Nanobody variants against a plasmid stabilization system protein from Methanomicrobiales

The starting design was a 126-residue nanobody (VHH), modelled against helical and strand surfaces of a plasmid stabilization system protein from Methanomicrobiales. All structures and effects on binding were computed by a prediction model, not measured.

Target: MYKLIFSEEALKYLSQIPKKNLVHVKEVISLCLGEYLKKITRRCNKKLLKGSKKRTYRLHISMTHTAFYRIDDENKRVLIDDVMGINQAHSRYGLY

Starting design: EVQLVESGGGLVQPGGSLRLSCAASGRTSGIIYSAWYRQAPGKGRELVAGINGAGTTDYADSVKGRFTISRDNAKNTLYLQMNSLRPEDTAVYYCVADVAVPIPGGPGTYVLEDYWGQGTLVTVSS

Co-folded model of the target and the binder:
Amino acid sequence: MYKLIFSEEALKYLSQIPKKNLVHVKEVISLCLGEYLKKITRRCNKKLLKGSKKRTYRLHISMTHTAFYRIDDENKRVLIDDVMGINQAHSRYGLY
Amino acid sequence: EVQLVESGGGLVQPGGSLRLSCAASGRTSGIIYSAWYRQAPGKGRELVAGINGAGTTDYADSVKGRFTISRDNAKNTLYLQMNSLRPEDTAVYYCVADVAVPIPGGPGTYVLEDYWGQGTLVTVSS
């Protein structure tokens, strides 16, 4: 299993959301970026952002949140660069 | 490494009150969220109350208006004031912290880990 590494920006967001949302976000991240990192499942809505400079993916977390991440195969890490509300995420897709 | 120790559990009659405490020690500066969970016999663990880094609280519907979560940052202690207790509140209560742990390899890189206390038993019975 790859190690999940959070950026300071992602942690700042996570520290400010309600516990119910934090629990849900953590469960989906653990499932989809842990167990199913390289496996396809209907439970995990992942997509590579086409044309991204750093080969960045996004994970939709239900209909409420989006996580932006990269995969570091050399060090067996998933780098979670950002977590945000889904409406905010749409305006950020071009920045990756 | 964070250690969490609960206290304040016990036997109380319906309608009574208890105050649970959770003392945190170790790398407590990394705590980004604190919560109380409970587990009744034969049931799964459920969130009771939580408090985030901004001080925002949330509660399970079954305890709203009866339970109050608070924390004392100077003492690194989390509290749960439980009023108007009911037999269905009988459970082992766990203190839980979500902790950002810095890792080697550069600034701004963290692992998120959750730490659990040993639990304290609350029994509400006549």

Numbering is sequential along each chain, not an antibody scheme. In CDR1, I32 rested against target S15, and Y33 against target K19 and L22. In CDR2, N52, G53 and D58 hydrogen-bonded to the target backbone between S15 and K19. In CDR3, D98 formed salt bridges with target K19 and K26, while G108 and Y110 paired backbone to backbone with target E8 and F6, respectively. Binder I103 and T109 lay against target I5, and binder L112 against target F6 and K26.

The first mutant combined D58R with L112Y and was predicted to bind far more weakly than the start. Binder D58 had hydrogen-bonded to the backbone of target K19, and L112 had fitted against target F6 and K26. The mutant could not be placed reliably. A positive charge near the target's lysines, an oversized ring, or both may have been responsible.

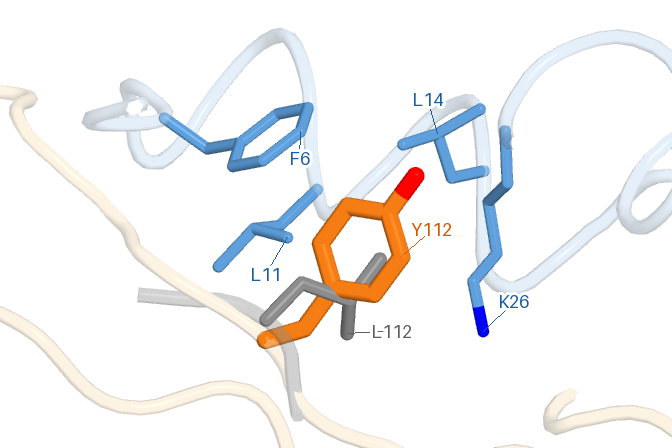
L112Y overlaid on the earlier pose near target F6, L11, L14 and K26, with the old side chain gray, the new one orange and target residues blue. In every panel, a dashed line is a polar contact in that particular model; the text follows the consensus of the predictions, so the two can differ.

With D98S and I103V, predicted affinity was about the same, and the start was retained. Binder S98 replaced the salt bridges with a hydrogen bond to target K26, while V103 still touched target I5. New contacts from binder Y37 to target K19 and binder N52 to target S15 may have offset the lost charge.

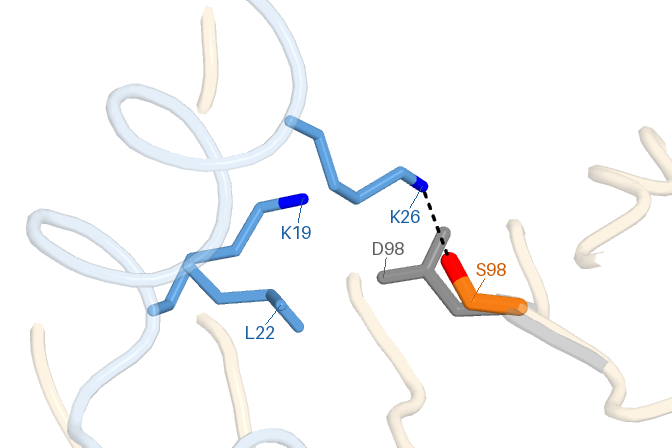
D98S beside target K19, L22 and K26.

Pairing I103D with L112Q was computed to be strongly unfavorable, and no dependable pose emerged. Both mutations put polar groups where hydrophobic side chains had covered target I5 and F6. Burying such groups is generally costly, though neither mutation was tested alone.

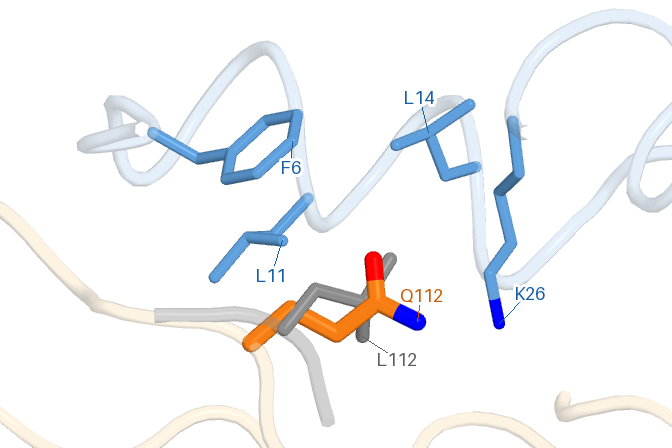
L112Q among target F6, L11, L14 and K26.

D98Y alone lowered predicted affinity. The tyrosine lay against target L22 and K26, and binder N52 gained contact with target S15, but the salt bridges were gone. Since serine had been tolerated alongside I103V, the likely trouble was added bulk together with the loss of any polar bond to the lysines.

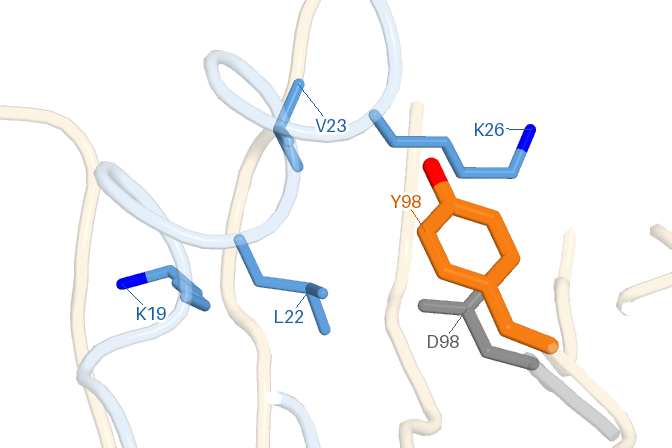
D98Y near target K19, L22, V23 and K26.

The mutant carrying G108K and T109L was predicted to bind more tightly and became the best design so far. Binder K108 kept the backbone bond to target E8 and also rested against that acidic residue. Binder L109 offered target I5 a more hydrophobic partner than threonine. Either change could have supplied the gain.

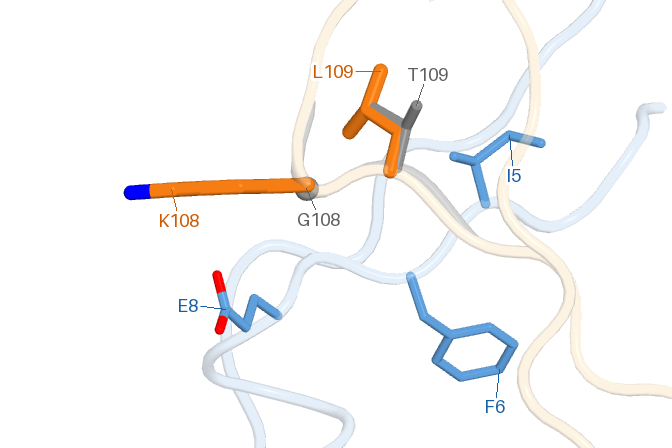
G108K and T109L alongside target I5, F6 and E8.

When A35E and N52F were added to that design, the modelled interface deteriorated. Binder E35 formed a salt bridge with target K19, which alanine had only grazed. However, F52 gave up the hydrogen bonds to the backbone of target Q16 and I17 and leaned on target K19. Binder G53 and D58 also lost hydrogen bonds, and L47 lost contact with target K19. The disruption apparently outweighed the new bridge.

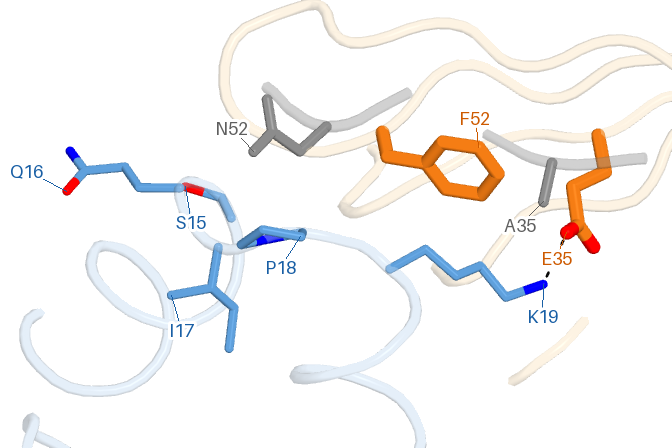
N52F and A35E beside target S15 through K19.

Y33M with G50I was predicted to be very harmful. Binder Y33 had hydrogen-bonded to the backbone of target I17 and P18 and touched P18, K19 and L22, while binder G50 had just reached target K19. Isoleucine may have crowded a space suited to glycine, but without a trustworthy pose the cause remained open.

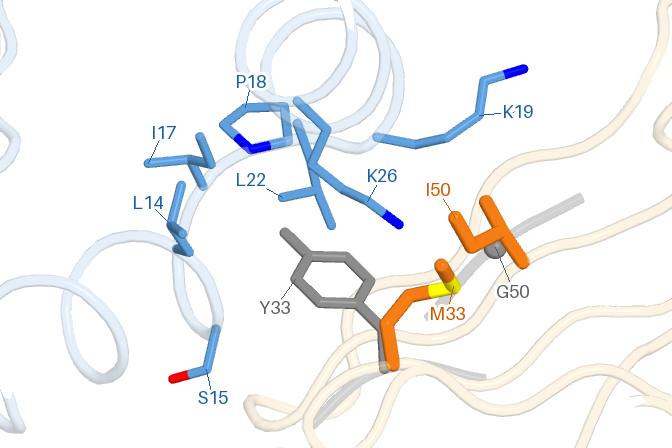
Y33M and G50I near target I17, P18, K19 and L22.

A54S and K108S together were predicted to be harmless, but brought no gain and were not carried forward. Binder position 54 only brushed target S15 before and after. Binder S108 kept the backbone pairing and packing with target E8 and added a hydrogen bond to it, suggesting that a positive charge was not essential there.

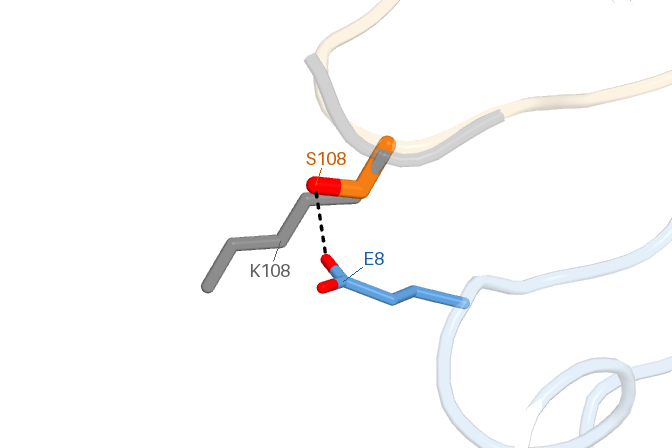
K108S next to target E8.

Predicted affinity was lower for L109H with Y110K. Binder H109 still met target I5, and K110 retained the backbone bond to target F6 and contact with L11. What disappeared was contact with target E8, both from position 110 and from binder K108, including its backbone bond. The tyrosine ring, the leucine or both may have held this stretch in place.

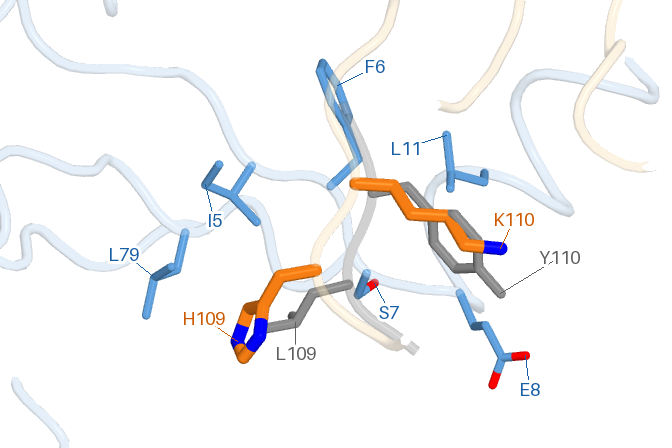
Y110K and L109H with target I5, F6, E8 and L11.

Combining D58Y with Y110H gave a mutant predicted to bind far more weakly, with no credible placement on the target. It removed the aspartate that had bonded to the backbone of target K19 and K20 and shrank the ring that had covered target E8 and L11. Separate parts of the interface may thus have suffered at once.

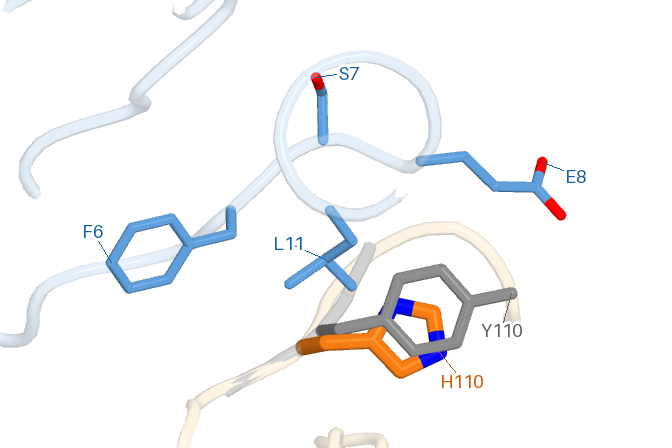
Y110H near target F6, S7, E8 and L11.

I103V with G106E was computed to be favorable, and both mutations joined the best design so far. Binder V103 preserved contact with target I5. Binder G106 had had no steady partner, whereas E106 formed a salt bridge with target R77. That bridge was the more obvious explanation, although G106E was never tested alone.

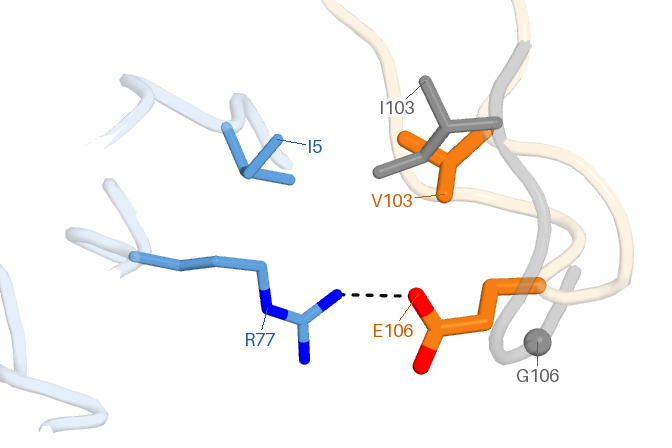
I103V and G106E beside target I5 and R77.

On introducing N52I and Y110R, the modelled interface deteriorated sharply, leaving the pose uncertain. Isoleucine could not reproduce the side-chain hydrogen bond from binder N52 to the backbone of target Q16, and arginine replaced the ring against target E8 and L11 with a flexible, charged chain. Either loss might have mattered.

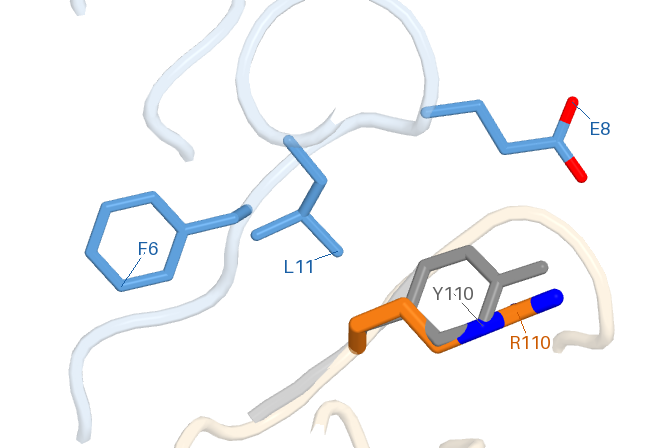
Y110R near target F6, E8 and L11.

The single mutation Y33A raised predicted affinity and was kept. The tyrosine had hydrogen-bonded to the backbone of target I17 and touched I17, P18, K19 and L22, whereas alanine only skimmed K19 and L22. Those losses did not explain the gain. Binder D58 newly touched target K20, so removing the ring may have let neighboring residues settle closer.

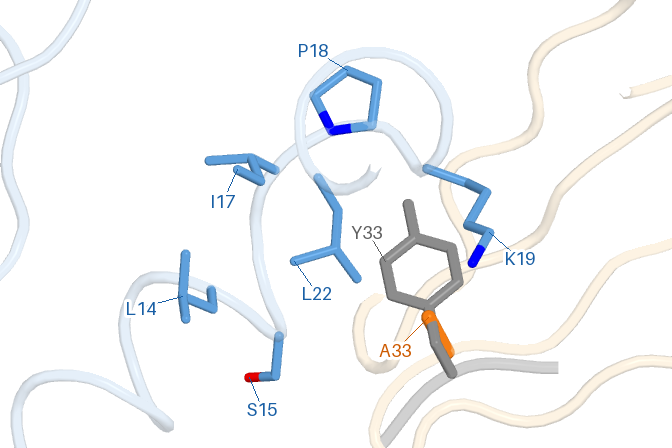
Y33A beside target I17, P18, K19 and L22.

Made on this new best design so far, A33K with D98R was computed to be highly unfavorable. Binder D98 had bridged target K19 and K26, and A33 had sat near target K19 and L22. No reliable pose was found, but repulsion between the new positive side chains and the target's lysines was a plausible cause.

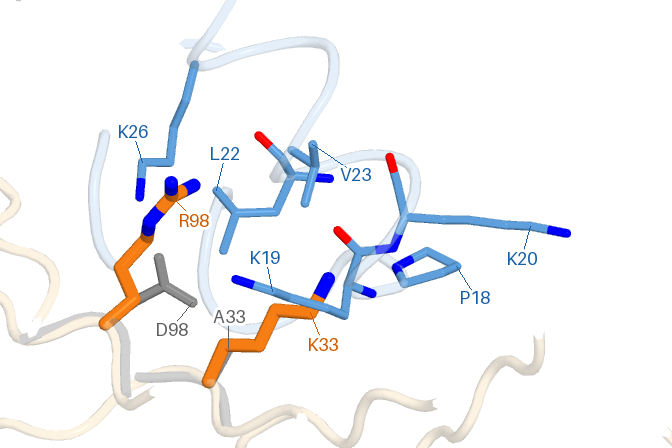
D98R and A33K overlaid on the earlier pose near target K19, K20, L22 and K26.

N52S left predicted affinity essentially unchanged and was not adopted. Serine lost the asparagine's hydrogen bonds to the backbone of target Q16 and I17 and hardly reached that segment. In apparent compensation, binder A54 gained a backbone bond to target S15 and contact with Q16, while binder T56 met target P18.

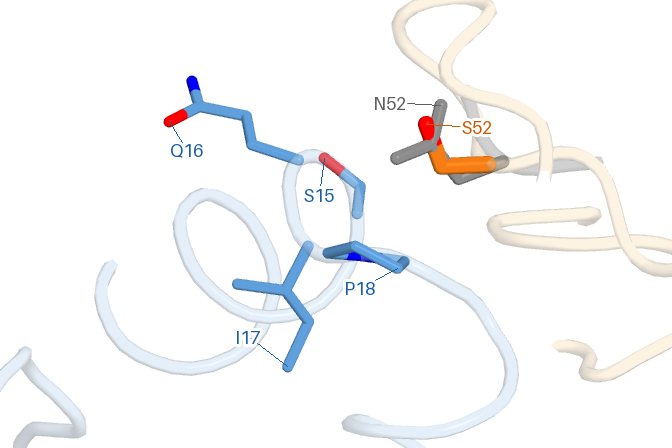
N52S beside target S15, Q16, I17 and P18.

N52S together with K108G was predicted to be neutral, so the best design so far stood. The same CDR2 contacts shifted, and binder G108 kept its backbone bond to target E8 while losing the packing. The lysine therefore seemed dispensable here, hinting that T109L had mattered more in their earlier pairing.

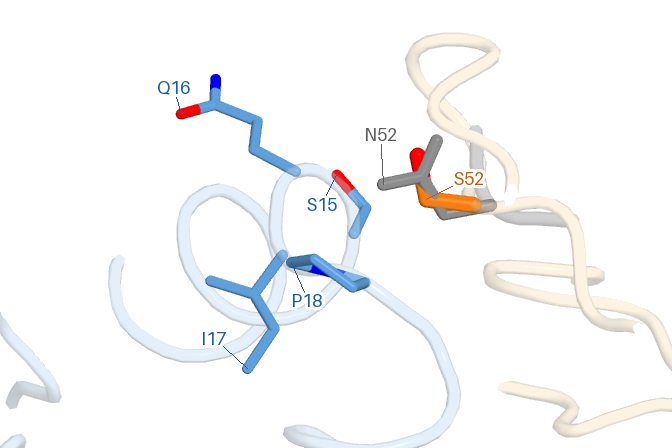
N52S in the double mutant, with target S15 through P18.

The best design overall carried Y33A, I103V, G106E, G108K and T109L. It was predicted to bind far more tightly than the start, and its interface was modelled with confidence.

Final design: EVQLVESGGGLVQPGGSLRLSCAASGRTSGIIASAWYRQAPGKGRELVAGINGAGTTDYADSVKGRFTISRDNAKNTLYLQMNSLRPEDTAVYYCVADVAVPVPGEPKLYVLEDYWGQGTLVTVSS

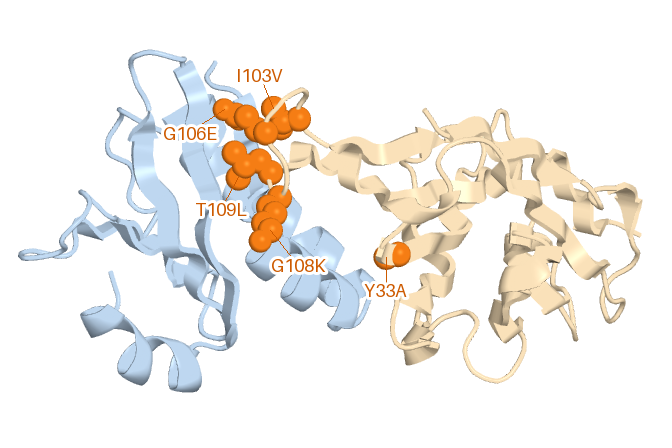
The whole final complex, with the target pale blue, the binder pale orange and side chains that differ from the start as orange spheres.

Taken together, the predictions favored a CDR3 whose backbone at 108 and 110 paired with target E8 and F6, with latitude in the side chain at 108. Around that pairing they favored aliphatic residues at binder 103 and 109 over target I5, tyrosine at 110 against target E8 and L11, and leucine at 112 against target F6, L11 and K26. Acidic binder residues suited the target's basic patches: D98 at target K19 and K26, D114 at target K26, E106 at target R77, and D58 at the backbone of target K19 and K20. Near target S15 through L22, the preference was for alanine at binder 33 and a compact polar residue, asparagine or serine, at 52.

The predictions disfavored positive or aromatic side chains at binder 58 and 98, lysine at 33, bulky hydrophobic residues at 50 and 52, polar replacements at 103, 109 and 112, and loss of binder Y110. Apart from D98Y, these cautions came from double mutants, so the share of each position remained uncertain.